Substitutions in a nanobody against a bacterial DUF4258 domain-containing protein

The target, a DUF4258 domain-containing protein: MPGEATADDVEIIRKRVRQEQFLLSKHATKRMDLRARTLADIRQVILSGEVVREYPDEKPYPEYLFLGYPRGRNDPCYVVVASNDETIIVTVHDYDPEVYEPDHRTRRRTQ

The starting nanobody, numbered sequentially along the chain: QVQLVESGGGLVQAGGSLRLSCAVSGRILSDDAMGWFRQAPGKEREFVATIRWSDGSTLYADSVKGRFTISRDTAKNMVFLQMNSLKIEDTALYYCAVDRLAEGRLSRITEKYDYWGQGTQVTVSS

Predicted complex (target, then binder):
């Protein structure tokens, strides 16, 4: 059943975030400062954004890439979340047109 | 816009050694990770090794630990894979790749790597 296990995993992440049951890594904090992102922005991306990539085999925990728009469609914001027994905000990055197509979701392929 | 060109592949007897090179045109950023992957016929592309551009920290697949060494030359914009004690199972097309969004992290996940070369063939014979 494609997507059903993923949907359950994402709902667990969102439940934990709503209940403030997550960790913010030192790396994520530094990237938030560099990119002028608040914790409220991060929460909005996770709670209201969409999961555009999943990496179930990543270590130590599976990772999920959330995309949201804290300040409107000209402000795409990407949040990397690692989650298994715990939910950890790993990092934040902005839109890079050399990496993503204009849809903000598709990674560019090189030939 | 990053382009990658692998070289150094060839035919080698089991137990032998090869050194693969990856020449990178364009910018490699401090927080990028550079990886080697391989694909044998009929199999999925698999992780071999990756290196953090900034400080040279590495991560290896279990199947190659102790036999393969990834390294980089920041002045020449190159990445290398020294392959020792080669086995028939190492036969594959070897690819160099860049994880542009690594953020200083090392990952074995193929889908995280954004730029890929065309590959260089390594064939290990008995």
């Amino acid at each position: 059943m494609p997507g059903e296990a993923t949907a359950d995993d994402v709902e667990i992440i969102r439940k934990r975030v709503r209940q403030e049951q997550f960790l913010l890594s030192k790396h994520a904090t530094k990237r938030m400062d560099l990119r002028a992102r608040t914790l409220a922005d991060i929460r909005q991306v996770i709670l209201s954004g969409e999961v555009v990539r999943e990496y179930p085999d990543e270590k130590p925990y599976p990772e999920y890439l959330f995309l949201g728009y804290p300040r409107g469609r000209n402000d795409p914001c990407y949040v990397v979340v690692a989650s298994n027994d715990e939910t950890i905000i790993v990092t934040v990055h902005d839109y890079d047109p050399e990496v993503y197509e204009p849809d903000h979701r598709t990674r560019r392929r090189t030939q | 816009q990053v382009q990658l060109v692998e070289s150094g592949g060839g035919l080698v007897q089991a137990g032998g050694s090869l050194r693969l090179s990856c020449a990178v045109s364009g910018r490699i950023l401090s927080d990028d990770a550079m990886g080697w992957f391989r694909q044998a016929p009929g199999k999925e592309r698999e992780f071999v090794a990756t290196i953090r551009w900034s400080d040279g920290s590495t991560l290896y697949a279990d199947s190659v630990k102790g036999r393969f060494t990834i390294s980089r030359d920041t002045a020449k914009n190159m990445v290398f894979l020294q392959m020792n004690s080669l086995k028939i199972e190492d036969t594959a097309l070897y690819y160099c790749a860049v994880d542009r969004l690594a953020e200083g992290r090392l990952s074995r996940i193929t889908e995280k790597y954004d730029y890929w070369g065309q590959g260089t063939q390594v064939t290990v014979s008995s």

All structures and binding outcomes described here came from computational prediction, and none was measured.

The first candidate carried Arg108Glu in the binder's CDR3 loop and was computed to be neutral. The arginine had only grazed target Glu58, whereas the glutamate formed a salt bridge with target Lys59. The new charge pair brought no net gain, perhaps because surface salt bridges compete with water. The starting design remained the running best.

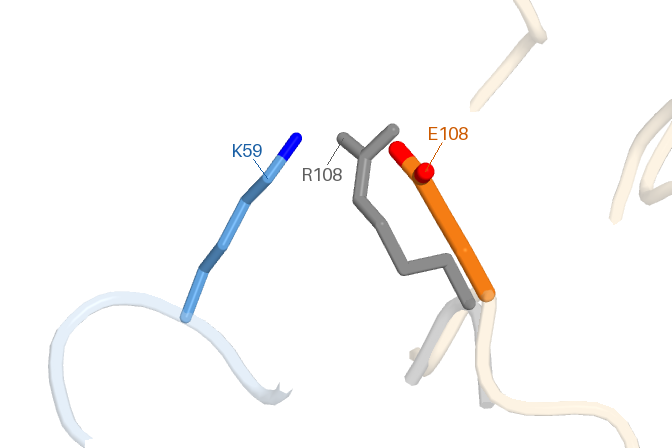
Arg108Glu beside target Lys59, with the old side chain in gray, the new one in orange and the target residue in blue. Here and below, any dashes link polar atoms that lie close in one sampled model; the discussion ignores those that don't recur across predictions.

Arg100Asn and Ser107Asn together were computed to be strongly unfavorable. Binder Arg100 had formed a salt bridge with target Glu98 and rested against Val99, while binder Ser107 had hydrogen-bonded to target Glu58. The candidate could not be placed reliably on the target, so the cost of each substitution was unknown, and both were dropped.

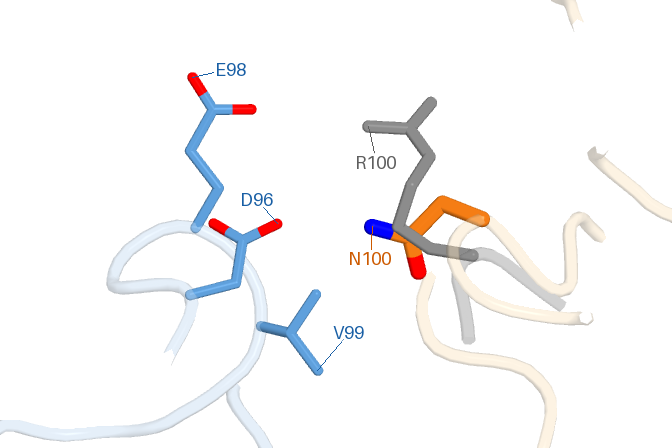
Arg100Asn, with the variant laid onto the earlier pose near target Asp96, Glu98 and Val99.

Arg105Phe was computed to be favorable and became part of the running best. The arginine had paired with target Glu63 and leaned on Val90; the phenylalanine kept only the valine contact. A nonpolar ring probably suited this hydrophobic spot better than a charge that is costly to bury. Elsewhere, binder Glu111 and Tyr115 gained packing against target Tyr55 and Arg108, respectively, while binder Lys112 lost a backbone hydrogen bond to target Arg107.

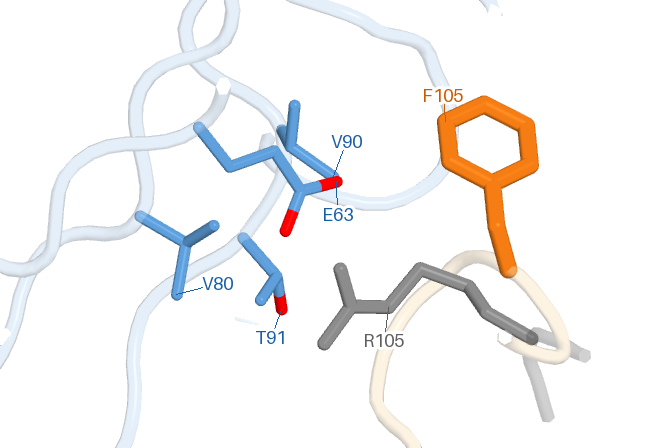
Arg105Phe among target Glu63, Val80, Val90 and Thr91.

On the Phe105 design, Leu101Gly was computed to be highly unfavorable and was discarded. The leucine had nestled against target His93 and Val99, and with glycine no dependable binding arrangement emerged. Glycine removes packing surface and loosens a loop, and either effect may have mattered in this particular sequence.

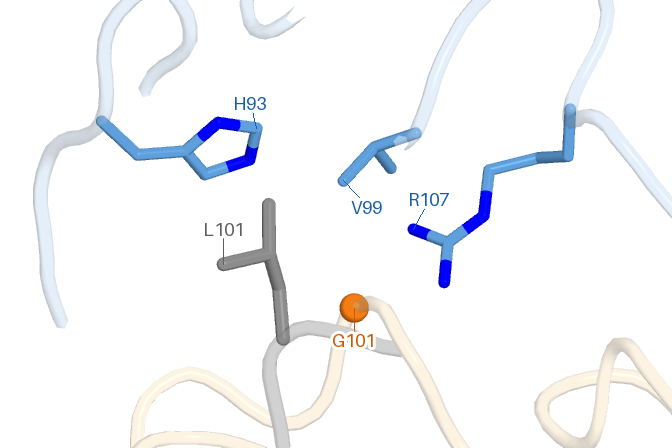
Leu101Gly, with the variant superimposed on the earlier pose beside target His93, Val99 and Arg107.

The next candidate combined Arg27Met in CDR1 with Leu101Tyr and was computed to be unfavorable. The methionine lost the arginine's salt bridge to target Glu98 and found no lasting partner. The tyrosine merely brushed target His93 and Arg107, replacing leucine's closer fit against His93 and Val99. Either loss could have been responsible, and the running best stood.

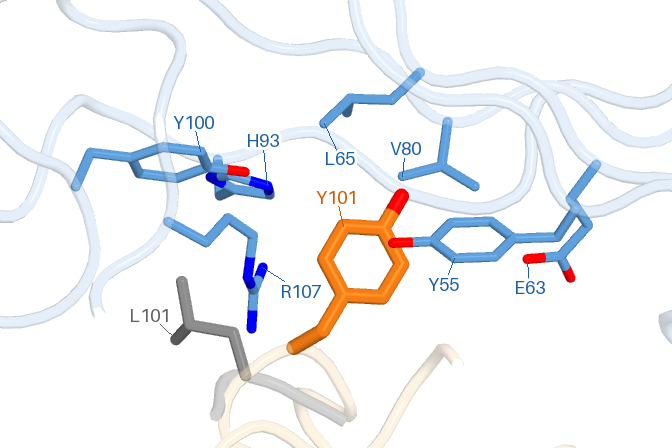
Leu101Tyr with surrounding target residues, including Tyr55, Glu63, His93 and Arg107.

Pairing Ile109Val with Asp114Asn made essentially no computed difference, and the pair was not kept. The shorter valine still met target Tyr55 and Glu58 but no longer reached Asp57. Binder Asp114 had made a salt bridge to target Arg107 and a main-chain hydrogen bond with Thr110, whereas the asparagine touched that region only lightly. New interactions, from binder Arg100 to target Glu98 and binder Glu103 to target His27, may have compensated.

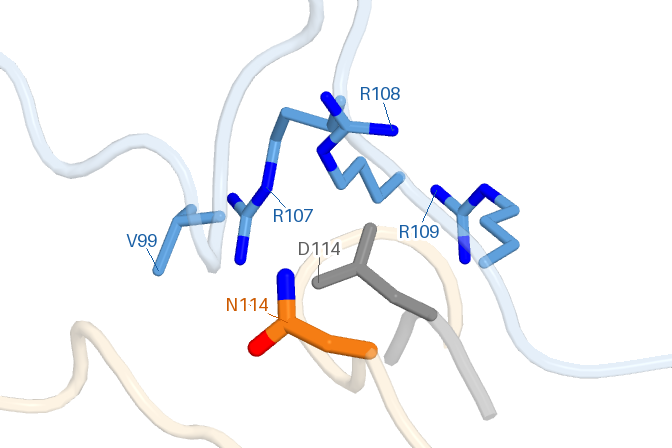
Asp114Asn near target Val99, Arg107, Arg108 and Arg109.

Glu103Ser with Tyr115Asp was computed to be unfavorable and was set aside. The glutamate had lain against target Thr91, and the tyrosine along target Arg108, Arg109 and Thr110. Neither smaller replacement held a steady contact, and the nanobody bound in a different orientation, suggesting that at least one original side chain had helped position it.

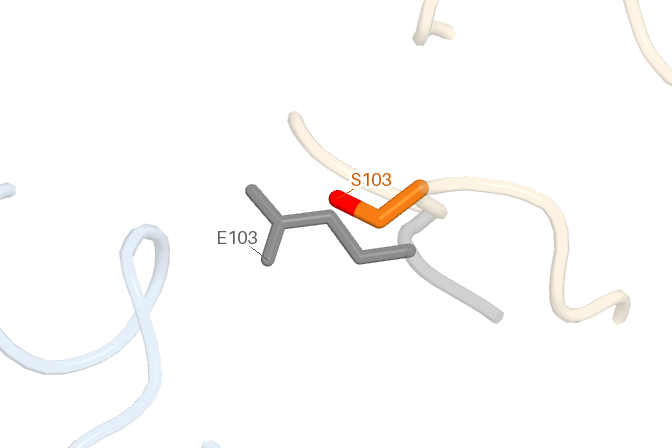
Glu103Ser, with the old binder laid onto the new pose and no target residue close enough to draw.

Leu101Gly and Asp114Asn, now combined, were computed to be favorable and joined Phe105 in the running best. The glycine barely reached target Val99. The asparagine gave up the salt bridge to target Arg107 but still packed against it and kept the main-chain bond with Thr110. Meanwhile, binder Arg100 gained packing and a salt bridge with target Glu98, and binder Phe105 reached target Thr91.

Leu101Gly alone had been very costly on the same background, so Asn114 changed how the glycine was tolerated. Perhaps the pair let the loop settle differently. The effect of one substitution evidently depended on the rest of the sequence.

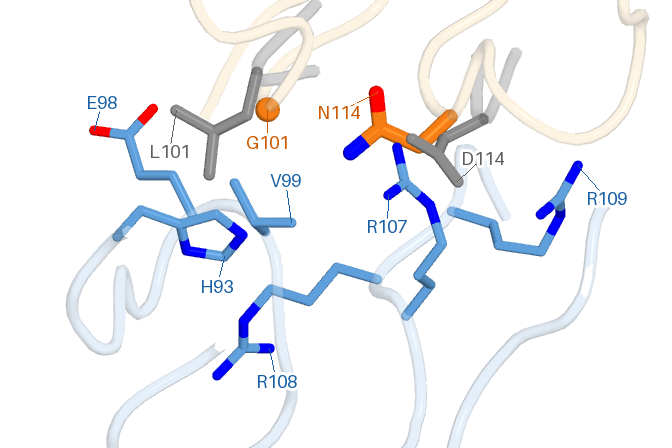
Asp114Asn and Leu101Gly with target His93, Glu98, Val99, Arg107, Arg108 and Arg109.

Against this running best, Gly101Ala plus Tyr115Pro was computed to be strongly unfavorable. The tyrosine had hydrogen-bonded to the backbone of target Glu98 and rested on Arg109. Proline lacks that reach and constrains the backbone, while alanine allows fewer conformations than glycine. No reliable complex was predicted, leaving the cause open, and neither substitution was retained.

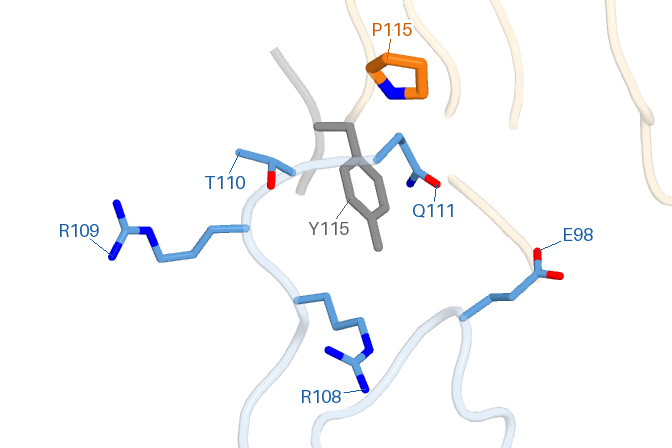
Tyr115Pro with target Glu98, Arg108, Arg109, Thr110 and Gln111.

Gly101Thr alone was computed to be unfavorable by a wide margin, so glycine stayed. Threonine improved the local contact with target Val99. However, binder Asp99 lost its salt bridge to target Arg107, and binder Arg100 lost both its backbone bond to that residue and its packing against target Glu98. The branched side chain plausibly gained its own contact by disturbing its neighbors.

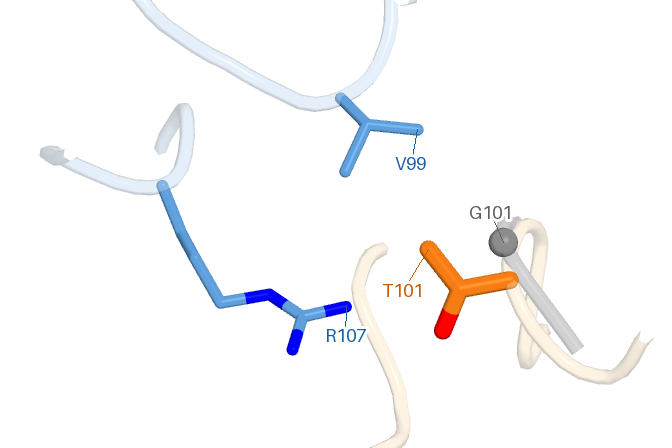
Gly101Thr beside target Val99 and Arg107.

Phe105Arg and Asn114Asp, which restored starting residues while leaving Gly101, were computed to be very unfavorable and were not adopted. The nanobody docked differently. Its Arg105 had no stable partner, where phenylalanine had covered target His27, Val90 and Thr91, and its Asp114 paired with target Arg31 instead of lying by Arg107 and Thr110. This fitted the idea that Gly101 needed support from other positions.

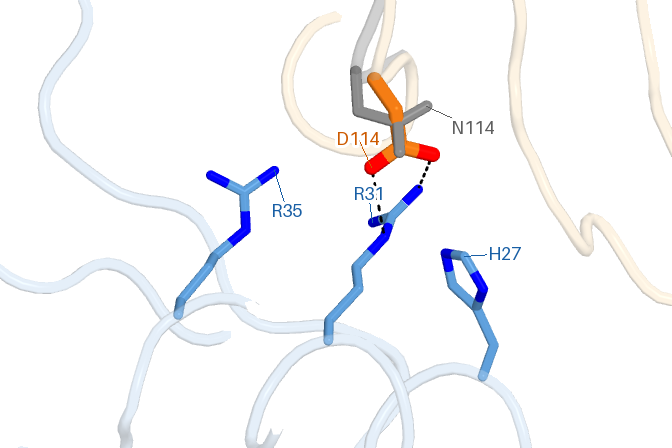
Asn114Asp near target His27, Arg31 and Arg35, with the old binder laid onto the new pose.

The charge reversal Arg100Glu was computed to be strongly unfavorable and was rejected. Arginine had engaged target Glu98, Val99 and Arg107. In a different binding orientation, the glutamate instead made backbone hydrogen bonds with target His27 and Arg31. Repulsion from target Glu98 probably helped displace it.

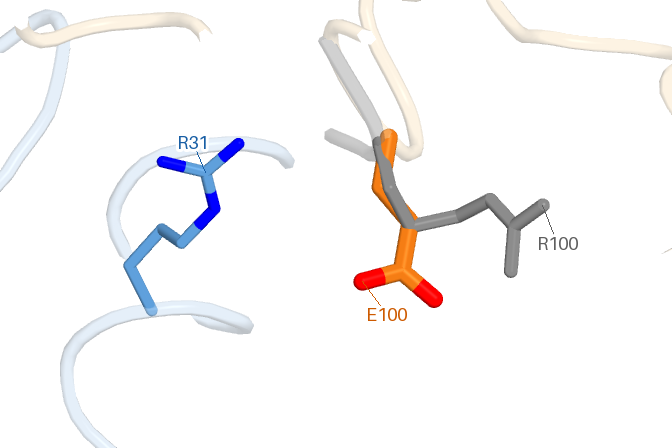
Arg100Glu near target Arg31, with the old binder superimposed on the new pose.

With Asp99Ala, the computed outcome was about level, and the running best was unchanged. Alanine reduced the salt bridge with target Arg107 to a glancing contact, and binder Arg100 also let go of target Glu98. Gains elsewhere may have balanced this, including salt bridges from binder Arg27 to target Glu98 and from binder Glu103 to target Arg53.

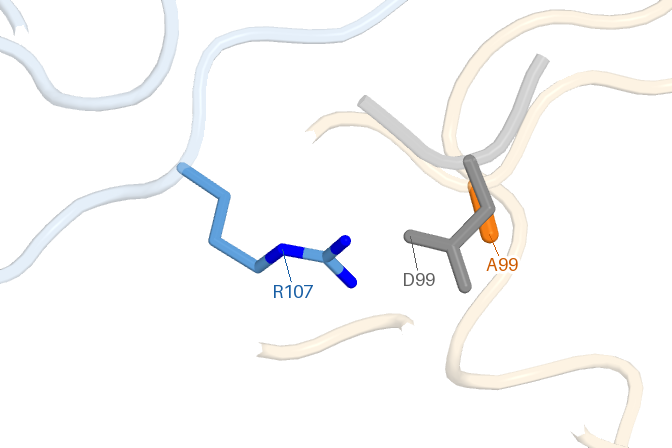
Asp99Ala beside target Arg107.

Arg100Phe was computed to be highly unfavorable, and arginine was kept. Phenylalanine preserved the packing against target Val99 and the backbone bond to Arg107, but lost the interactions with Glu98, even though binder Arg27 picked up that partner. Together with the glutamate result, this suggested that position 100 needed a long, positively charged side chain, since bulk alone did not suffice.

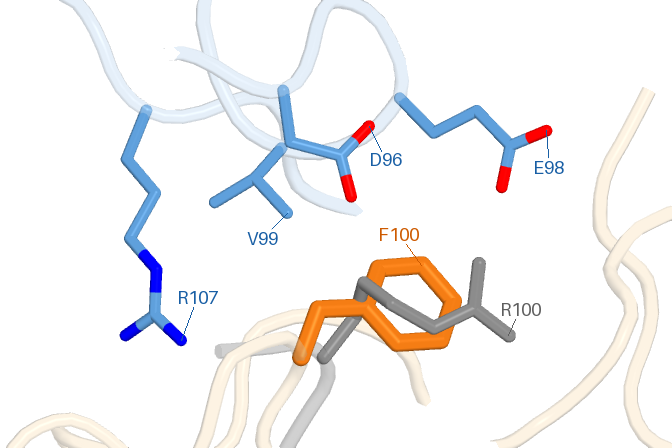
Arg100Phe among target Asp96, Glu98, Val99 and Arg107.

A candidate bearing Ile109Met and Tyr115Lys was computed to be very unfavorable and went no further. The isoleucine had fitted against target Tyr55, Asp57 and Glu58, and the tyrosine had contacted target Glu98 and Arg109. Lysine might have been repelled by the nearby target arginines, but without a trustworthy modelled complex, the contacts could not settle this.

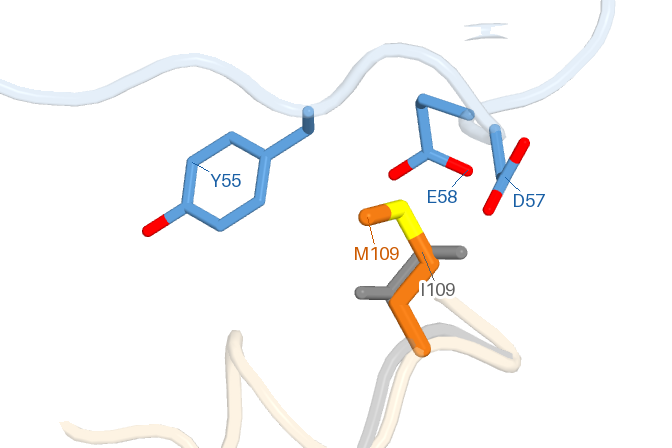
Ile109Met, with the variant laid onto the earlier pose beside target Tyr55, Asp57 and Glu58.

For Glu103Thr with Ile109Trp, the computed effect was large and unfavorable, and both were dropped. Binder Glu103 had formed salt bridges with target Arg31 and Arg35, made a backbone bond to His27, and lain against Thr91 and His93. The short, neutral threonine only skimmed target Val80 and Thr91. Tryptophan kept target Tyr55 and Asp57 but lost Glu58, and the nanobody shifted. Lost charge pairing, added bulk or both could explain the result.

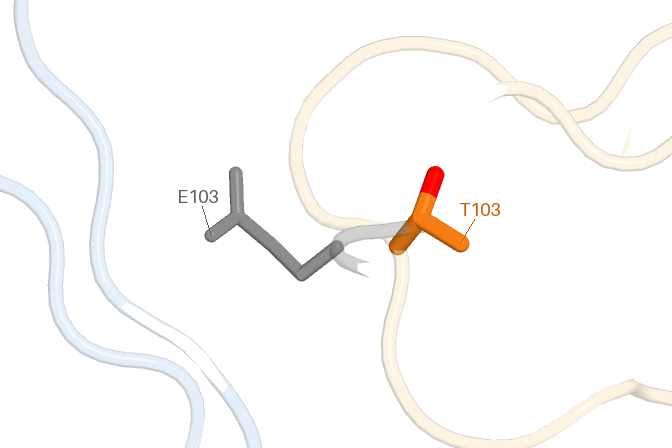
Glu103Thr, with the old binder placed on the new pose and no target residue within drawing distance.

Leu29Ile in CDR1, together with Tyr115Pro, was computed to be strongly unfavorable and was discarded. No convincing placement on the target was found. Binder Leu29 had held no steady contact, whereas Tyr115 had engaged target Glu98 and Arg109. Proline was therefore the likelier cause, although it had not been tested alone.

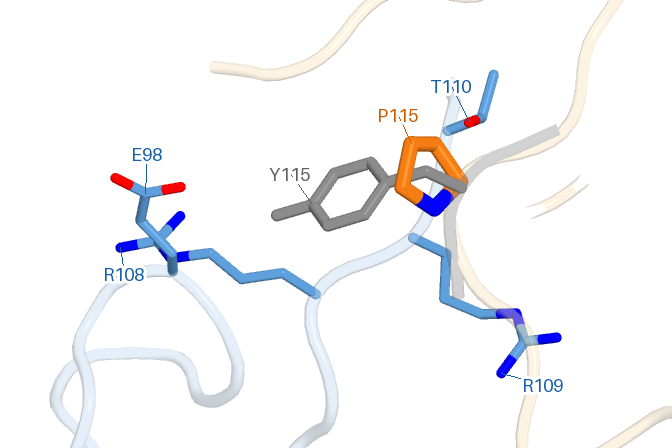
Tyr115Pro, with the variant laid onto the earlier pose near target Glu98, Arg108, Arg109 and Thr110.

Ala102Gly and Phe105Leu were computed to be favorable, making this candidate the running best. Neither residue at binder position 102 touched the target steadily, and leucine retained the packing against target His27 and Thr91 while losing Val90. Binder Leu29 and Glu111 gained contacts with target Glu98 and Tyr55, respectively, and binder Glu103 added a backbone bond to target Arg31. Binder Tyr113 and Tyr115 lost hydrogen bonds. A slimmer, more flexible loop may have seated better, but neither substitution could be credited separately.

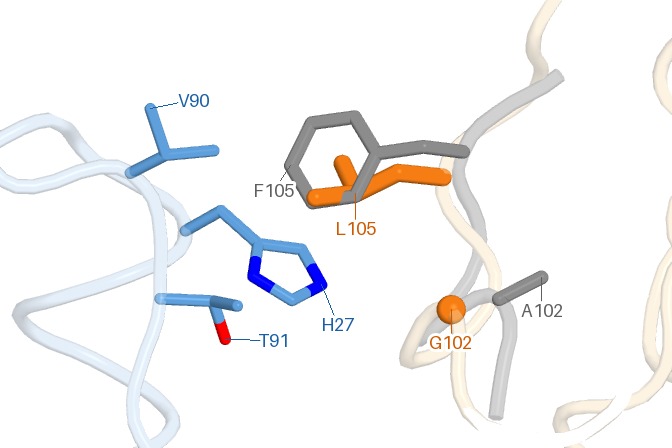
Phe105Leu and Ala102Gly with target His27, Val90 and Thr91.

That candidate was the overall best, with predicted binding far more favorable than that of the start. It differed from the starting nanobody by Leu101Gly, Ala102Gly, Arg105Leu and Asp114Asn.

Its sequence was: QVQLVESGGGLVQAGGSLRLSCAVSGRILSDDAMGWFRQAPGKEREFVATIRWSDGSTLYADSVKGRFTISRDTAKNMVFLQMNSLKIEDTALYYCAVDRGGEGLLSRITEKYNYWGQGTQVTVSS

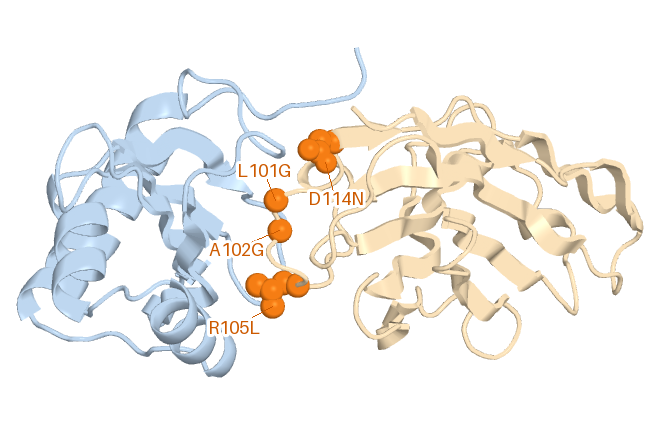
The whole final complex, with the target in pale blue, the binder in pale orange and the side chains that differ from the start as orange spheres.

Against this target, the predictions favored an interface carried mainly by CDR3, with complementary charges around modest nonpolar contacts. The clearest preference was for arginine at binder position 100, facing target Glu98 and Val99. Position 105 was best served by a hydrophobic residue, leucine or phenylalanine, near target His27 and Thr91. The predictions also favored keeping binder Glu103 opposite target Arg31 and Arg35, binder Tyr115 along target Arg108 and Arg109, and a compact branched residue at binder position 109 against target Tyr55, although that evidence came from paired substitutions. Binder Asp31 and Lys112 supplied further salt bridges but were never varied.

The predictions also favored glycine at binder position 101 when accompanied by Asn114, and glycine at 102 in company with Leu105. They argued against acidic or aromatic residues at binder position 100, threonine at 101, and Gly101 alongside Asp114. With less certainty, they disfavored short neutral residues at 103, methionine or tryptophan at 109, and proline or charged residues at 115.